# Shaping a minibinder for the copper chaperone PCu(A)C

The site on PCu(A)C, a copper chaperone from Gammaproteobacteria, poses a problem of mixed chemistry. Greasy methionines lie beside polar histidines on its strands, with charged groups and proline-bearing loops nearby. Covering the nonpolar parts is generally favorable, but any polar group stripped of water along the way needs a new partner.

Target sequence: MDESTMYLLRCGAMALLAGSGINATAATLELDTPWMRAPAPAQTNAAIYFQLRNNGPRTMVLDGAQVTGAASAAVHEHRHVDGLMRMSEAGPLPIAPGTALRLEPGGYHLMVFGLEKTPLAGERVPFCLHFADGSEECAAALVKAIGE

Starting binder sequence: QIKIKNTKKGLDVAELIDIAFVAYESLPDKVSIEDITITVEVTENGVLVKFSDGREAFYPYNQ

Predicted complex (target, then binder):
Amino acid sequence: MDESTMYLLRCGAMALLAGSGINATAATLELDTPWMRAPAPAQTNAAIYFQLRNNGPRTMVLDGAQVTGAASAAVHEHRHVDGLMRMSEAGPLPIAPGTALRLEPGGYHLMVFGLEKTPLAGERVPFCLHFADGSEECAAALVKAIGE
Amino acid sequence: QIKIKNTKKGLDVAELIDIAFVAYESLPDKVSIEDITITVEVTENGVLVKFSDGREAFYPYNQ
Repeated sequence: MDESTMYLLRCGAMALLAGSGINATAATLELDTPWMRAPAPAQTNAAIYFQLRNNGPRTMVLDGAQVTGAASAAVHEHRHVDGLMRMSEAGPLPIAPGTALRLEPGGYHLMVFGLEKTPLAGERVPFCLHFADGSEECAAALVKAIGE
Repeated sequence: QIKIKNTKKGLDVAELIDIAFVAYESLPDKVSIEDITITVEVTENGVLVKFSDGREAFYPYNQ
């Protein structure tokens, strides 16, 4: 092994690791446009919204979440039907291949409890979603003022 | 029961109802949702959520 081969192996190892993203496929789960409505001043609870698309071949089941700087988080569902107002924590939410789960005003939302500090519009709040298979998807929610 | 007073700021009814629900979920020592009336008022300076037990939450625009 000559001097040039030894040098190429060392540099190639670094380049191969960077270019060896052999499994660099499109993301199995795409967490799009996560945002949080800015809480009212002094409130320590908030809601996060996003779209979560399953590009993989198997149904993924969302069964939990953690929000940085919060005591807990859970997906809640609001229903307003025929004058009835109902709120409940959603159970595990299946996301079939090729479909998306939407957390949007008037439907599901990620309720966040016990924030250590009330976040301000323009800040980003890190969070992770947990799935029944033990995997996670993490992002940061953009805090938006009401009316934005 | 949710009552809405809109004045115009580009917010739709679904968003206002959602604000009311989240504000309710943020209350300490809250009564049953069946036993409270929530009034959502869109004002020049923000959205005001009033509860029939006298509590309030105010969401200013452009923070």

The 63-residue binder lays its first helix across the target's strands, while its fourth strand meets the loop around target A40. Each design below adds substitutions to the parent sequence, meaning the best sequence so far, and is compared with it. All structures and binding effects here are computed rather than measured.

## 1. A14N+I33L+Q63I

The predicted verdict on A14N+I33L+Q63I is detrimental. On the binder's helix, N14 settles against target G106, and the terminal I63 makes a backbone hydrogen bond with target A121. However, loop residue I33 rests on target M85 and M87, whereas L33 only grazes M85, and binder I2 also leaves that methionine. Poorer methionine coverage may outweigh the gains, though no single substitution can be blamed.

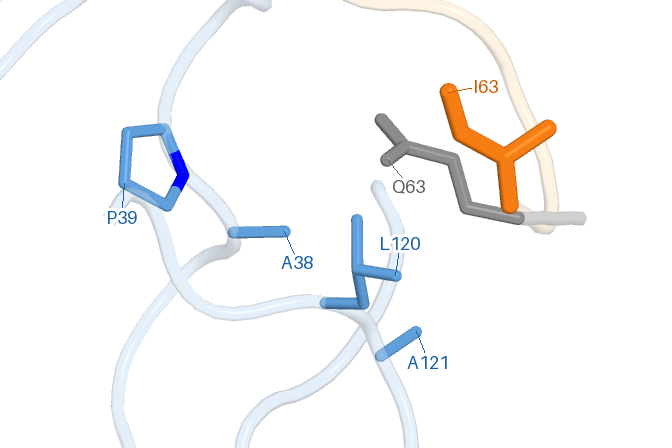
Q63I, with the old side chain in gray and the new in orange, near target A38, P39, L120 and A121 in blue. Each close-up shows one of several predicted models, with close polar atoms joined by dashes; the text follows the consensus of the predictions, so the two can differ.

## 2. A14S+S26R+Y59F

Against the target, A14S+S26R+Y59F is predicted to make a far worse binder. In the parent sequence, helix residues A14 and S26 skim the surface, while Y59, on the fourth strand, lies against target P39, A40 and I146 and hydrogen-bonds to Q43. Phenylalanine lacks the hydroxyl for that bond, and arginine adds bulk and charge. The variant cannot be placed reliably on the target, so either explanation is conjecture.

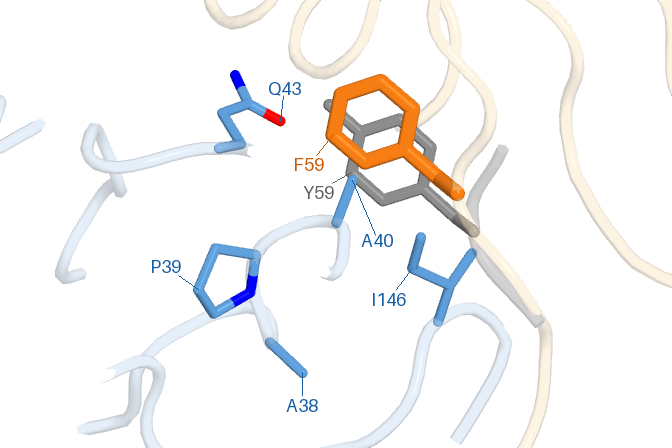
Y59F with target P39, A40, Q43 and I146.

## 3. F21L+E25M

Under F21L+E25M, predicted affinity goes down. Both positions lie on the helix. Leucine keeps the phenylalanine's contacts with target H78, M85 and M87. Methionine retains nonpolar contacts and reaches target F113, but gives up the glutamate's hydrogen bonds to target H76, H78 and H109. Leaving those histidines without their carboxylate partner is the likelier cost.

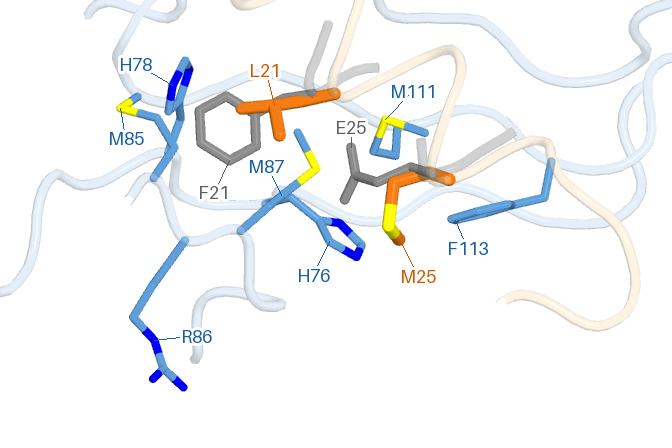
E25M and F21L among target H76, H78, M85, M87, M111 and F113.

## 4. V22I+E25D

Modelled binding under V22I+E25D is impaired. On the helix, I22 meets target A47 and M111 just as valine does. D25 keeps the negative charge but loses the histidine bonds, presumably because it is one carbon shorter. Binder D18 also loses its salt bridge to target R37. Reach appears to matter along with charge, although the larger I22 may contribute.

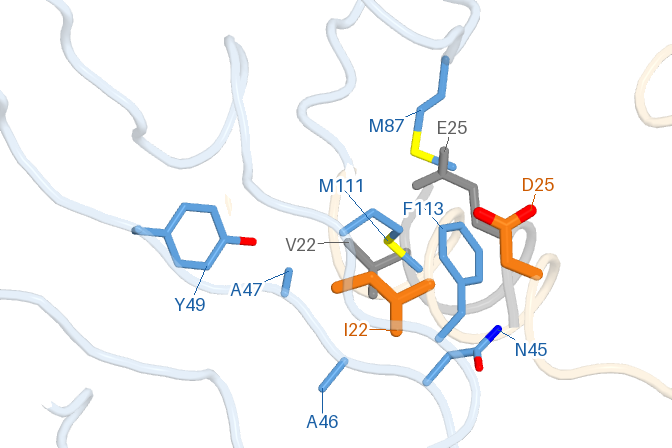
E25D and V22I beside target N45, A47, M87 and M111.

## 5. F21L+S26H+F58Y

In a word, the prediction for F21L+S26H+F58Y is worse. L21 again keeps its partners, and Y58 on the fourth strand stays as peripheral as the phenylalanine. H26 moves into contact with target N45 and M111 and bonds to the backbone of A46. Apart from binder I2 leaving target M85, the contacts offer little explanation for the decline.

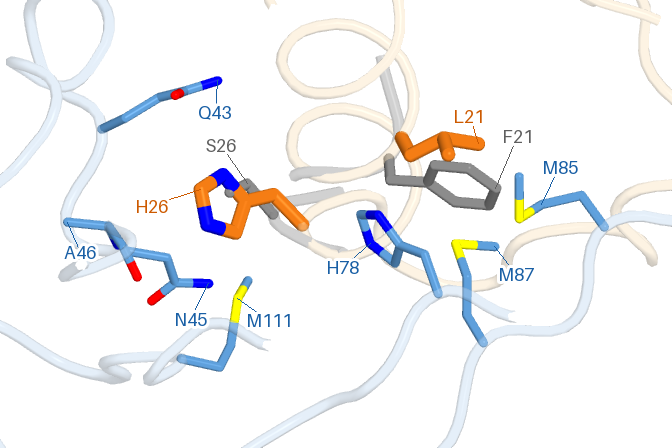
F21L and S26H with target N45, A46, H78, M85, M87 and M111.

## 6. Q1R+Y59I

Q1R+Y59I leaves the binder's predicted hold much looser than that of the parent sequence. Position 1 is marginal before and after. I59 still touches target A40 and I146 but loses P39 and the hydrogen bond to Q43. A short, branched side chain probably cannot span this loop as the tyrosine's ring and hydroxyl do.

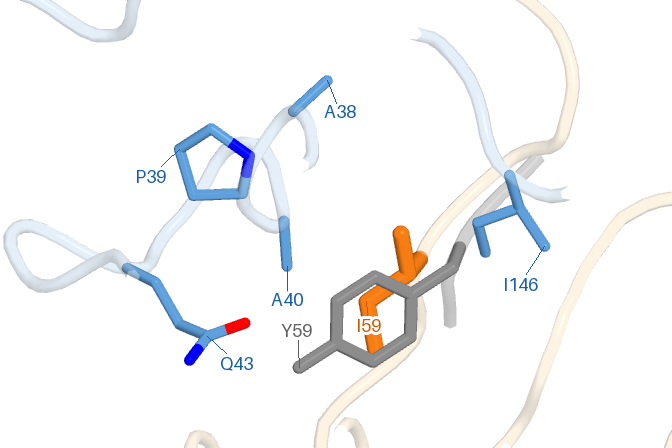
Y59I near target P39, A40, Q43 and I146.

## 7. L11Q+I19W+Y24L

The computed verdict on L11Q+I19W+Y24L is strongly detrimental. Loop residue 11 loses its faint contact with target I146 and G147. On the helix, W19 still meets target R37 and I146, and L24 still meets target M87. Such similar contacts do not explain so large a drop, though tryptophan may be too bulky for its space.

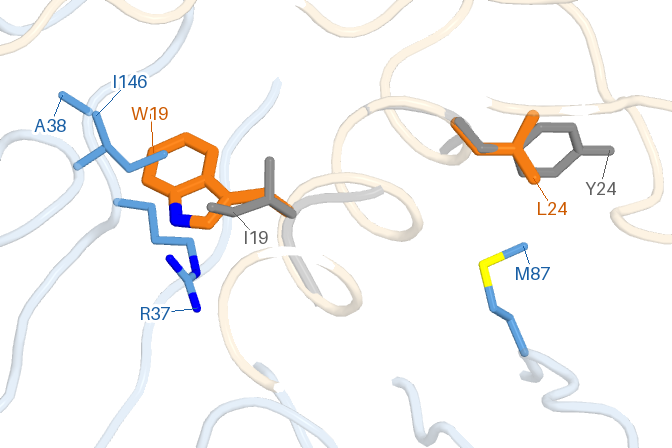
I19W and Y24L with target R37, A38, M87 and I146.

## 8. I19V+F21L+E34Q

Against the target, I19V+F21L+E34Q is expected to make a better binder. The smaller V19 keeps contact with target R37 and I146, as L21 does with target H78, M85 and M87. In the binder's loop, Q34 hydrogen-bonds to the backbone of target M85, where E34 has no lasting partner. An amide can donate a hydrogen bond and a carboxylate cannot, which may help, as may an easier fit of the trimmed helix. The credit cannot be divided, and all three substitutions enter the parent sequence.

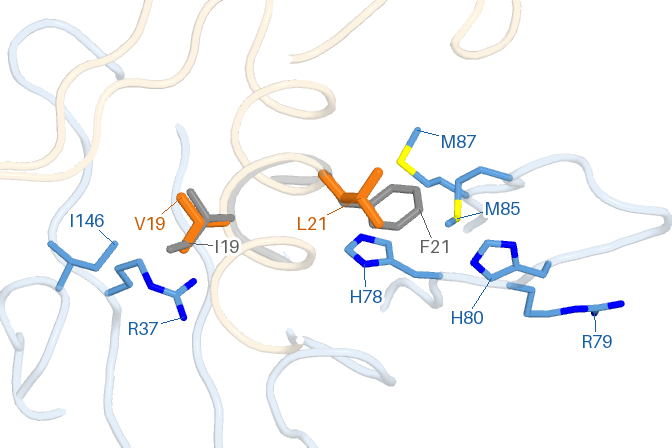
F21L and I19V beside target R37, H78, M85, M87 and I146.

## 9. V19E+L21N+E25Y

Under V19E+L21N+E25Y, computed affinity falls sharply. E19 loses target I146, N21 sets a polar amide against the target's methionines, and Y25 trades the histidine bonds for bonds to target N45 and the backbone of M87. The salt bridge from binder D18 to target R37 also breaks. The helix now seems mismatched, with polar groups at nonpolar spots and a large ring where the carboxylate fits.

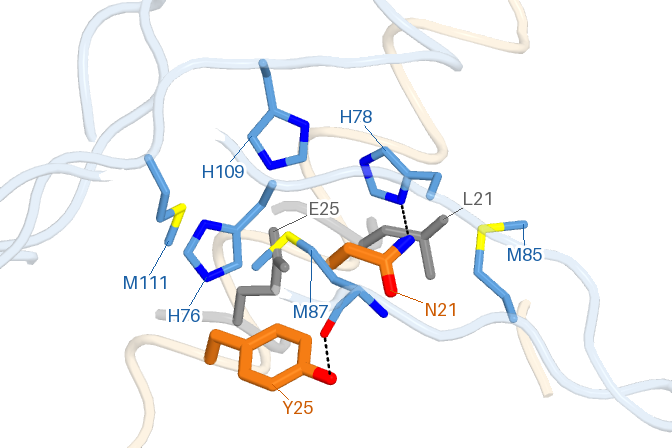
E25Y and L21N among target H76, H78, M85, M87 and H109.

## 10. I33Y+A57N+N62H

Predicted binding under I33Y+A57N+N62H is roughly preserved. Y33 covers target M85 and M87 as isoleucine does, and N57 on the fourth strand gains a hydrogen bond to target Q43. Near the binder's end, H62 loses the asparagine's bond to target E148, while binder Q34 loses its bond to the target backbone. Gains and losses may cancel, and the parent sequence stays as it is.

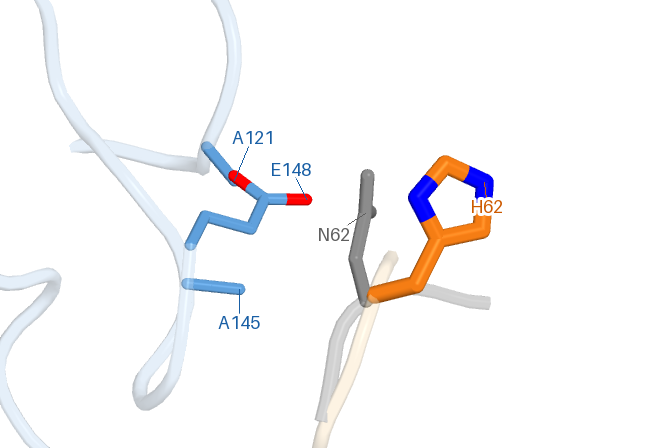
N62H near target A121, A145 and E148.

## 11. E15K+Y59F

Summed up in a word, the modelled effect of E15K+Y59F is negative. Helix residue E15 forms a salt bridge with target R37. Lysine brings a like charge instead and bonds to the backbone of target I146. F59 keeps the ring's nonpolar contacts but loses the bond to target Q43. Either lost polar interaction could account for the result.

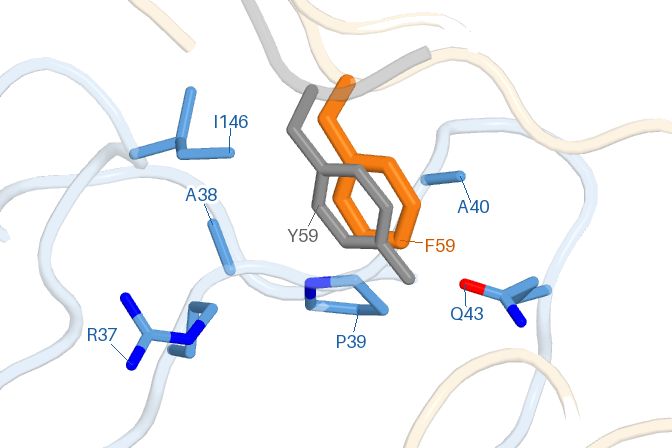
Y59F alongside target R37, P39, A40, Q43 and I146.

## 12. D18R+I33L

D18R+I33L leaves the computed grip on the target far looser. From the helix, D18 pairs with target R37 and hydrogen-bonds to Y49 and the backbone of G106, whereas arginine merely leans on Y49. L33 keeps both target methionines this time, although binder Q34 loses its hydrogen bond. The charge reversal, which dismantles a polar network, is the more plausible cause.

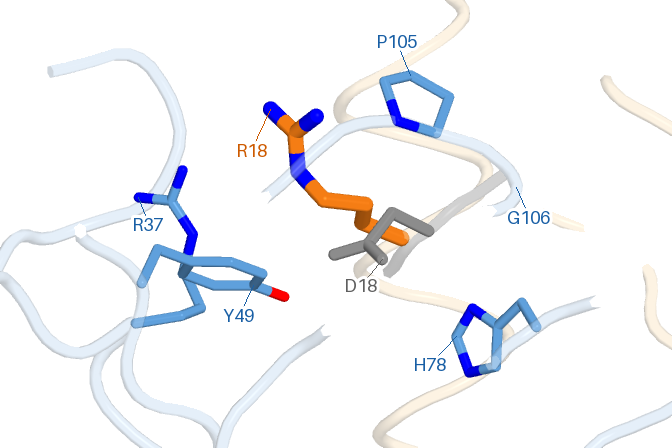
D18R with target R37, Y49, P105 and G106.

## 13. A23H+N62K

The predicted verdict on A23H+N62K is beneficial. On the helix, A23 hardly reaches target Q43, but histidine is long and polar enough to hydrogen-bond to it. K62 turns a neutral hydrogen bond with target E148 into a salt bridge. Either or both may help, since they complement polar groups at the rim without displacing central contacts. Both join the parent sequence.

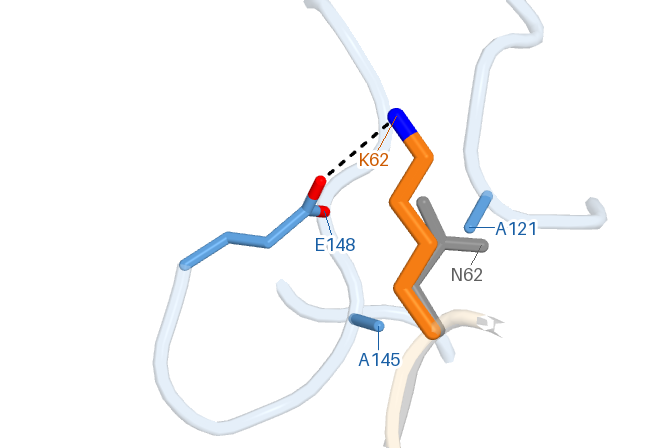
N62K near target A121, A145 and E148.

## 14. V22Q+E25S

Against the target, V22Q+E25S makes for a much poorer binder in the prediction. V22 nestles against target A47, H109 and M111, of which glutamine keeps only A47. Serine makes none of the glutamate's histidine bonds, and binder D18 loses its salt bridge. Disturbing nonpolar fit and hydrogen bonding on adjacent helical turns probably explains the size of the loss.

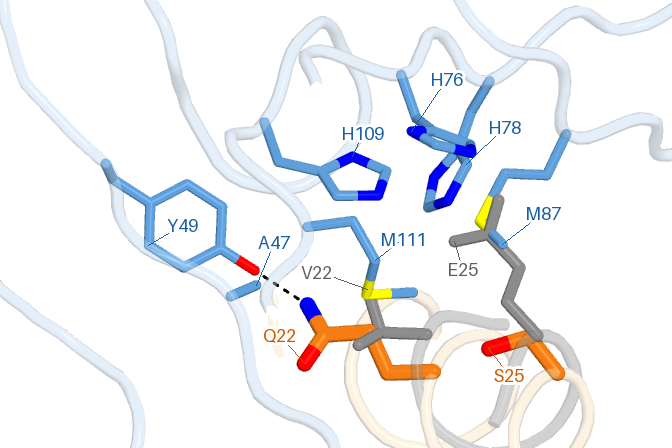
V22Q and E25S among target A47, H76, H78, H109 and M111.

## 15. V22K+Y59L+P60F

Under V22K+Y59L+P60F, expected affinity drops steeply. No dependable binding arrangement emerges, so only the old contacts offer clues. Lysine would put a charge in the valine's largely nonpolar seat, leucine cannot make the tyrosine's bond to target Q43, and phenylalanine replaces a compact proline that rests on target P41.

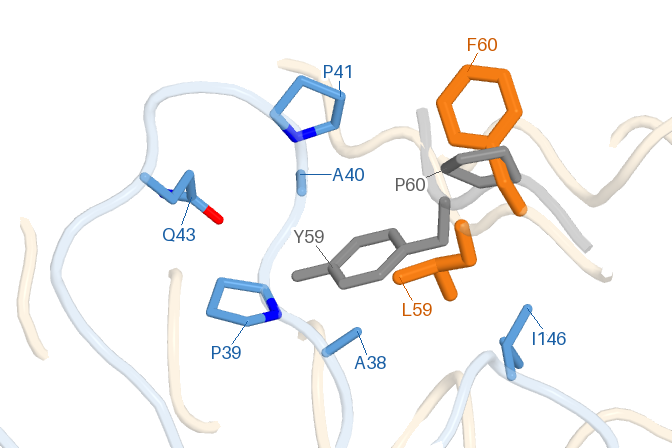
Y59L and P60F, with the variant overlaid on the parent sequence's pose, near target P39, A40, P41, Q43 and I146.

## 16. L16F+I33G+V47I

Computed binding under L16F+I33G+V47I is severely impaired. F16 on the helix gains closer contact with target I146, which position 47 on the third strand touches before and after. Glycine abandons target M85 and M87, and the neighboring binder Q34 loses its hydrogen bond. Lost coverage and a floppier loop are plausible causes, though the two larger side chains could also cause crowding.

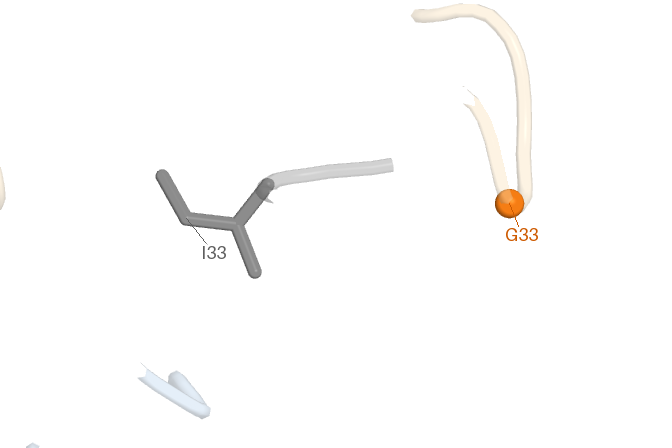
I33G, with the old binder overlaid on the new pose and no target residue near enough to be drawn.

## 17. E15R+L21E

The one-word prediction for E15R+L21E is worse. R15 forfeits the salt bridge to target R37. E21 leaves target M85 and finds hydrogen bonds to Y49, H78 and the backbone of G106. The binder shifts, however, and its D18 loses the bonds to target Y49 and G106. The new carboxylate thus seems largely to take over existing partners.

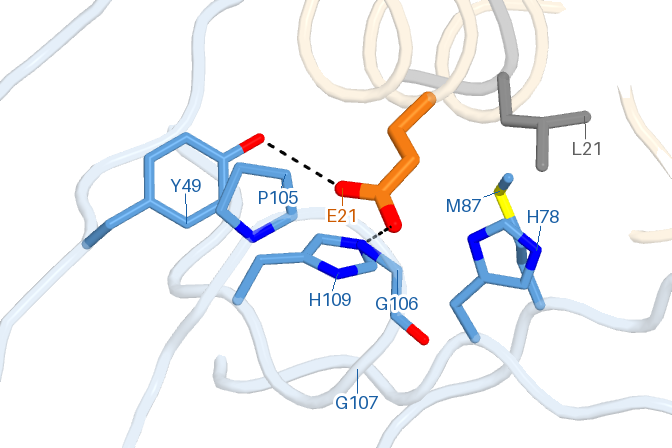
L21E with target Y49, H78, M87, P105, G106 and H109.

## 18. L21V+I33Q

L21V+I33Q leaves the predicted hold on the target much looser. V21 retains the leucine's partners, but Q33 loses target M85 and M87. Binder E25 also loses its bond to target H78, and binder Q34 its bond to the M85 backbone. Together with the glycine variant, this suggests that position 33 needs a substantial hydrophobic surface, although neither design isolates it.

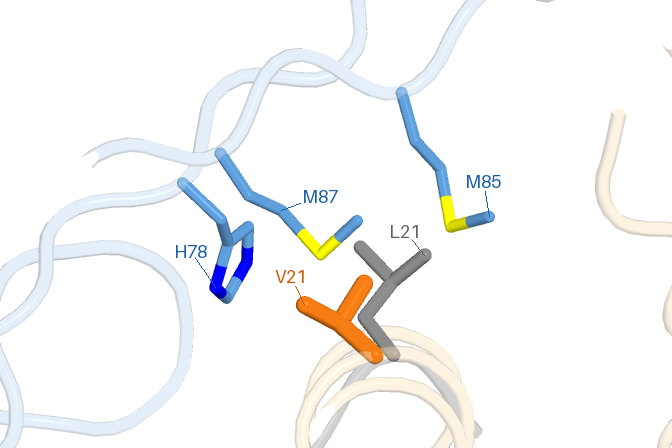
L21V against target H78, M85 and M87.

## What this target wants from a binder

The best sequence is design 13, which carries I19V+F21L+A23H+E34Q+N62K. It is predicted to bind far better than the start, and its interface is modelled with confidence.

Final binder sequence: QIKIKNTKKGLDVAELIDVALVHYESLPDKVSIQDITITVEVTENGVLVKFSDGREAFYPYKQ

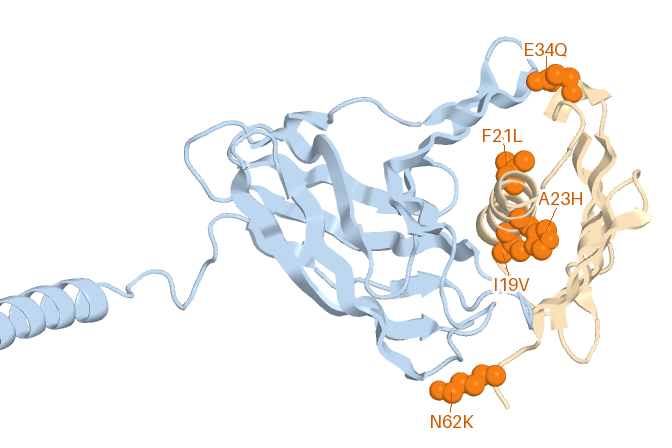
The whole final complex, with the target in pale blue, the binder in pale orange and side chains that differ from the start as orange spheres.

The predictions favor a helix with well-placed acids: E15 and D18 facing target R37, and E25 reaching target H76, H78 and H109. Between them they favor modest nonpolar side chains, with V19 beside target I146, L21 over target M85 and M87, and V22 against target A47 and M111.

Outside the helix, they favor a sizable hydrophobic residue at binder position 33 to cover the methionines, and tyrosine at 59 to supply both a ring and a hydrogen bond. At the rim, the improved designs offer polar partners: Q34 for the backbone of target M85, H23 for target Q43 and K62 for target E148.

Because every design combines substitutions, these preferences remain inferences. With that caution, the predictions argue against reversing the helix's negative charges, shortening or replacing E25, placing tryptophan at 19, making positions 21 or 22 polar, giving up Y59, or putting glycine or glutamine at 33.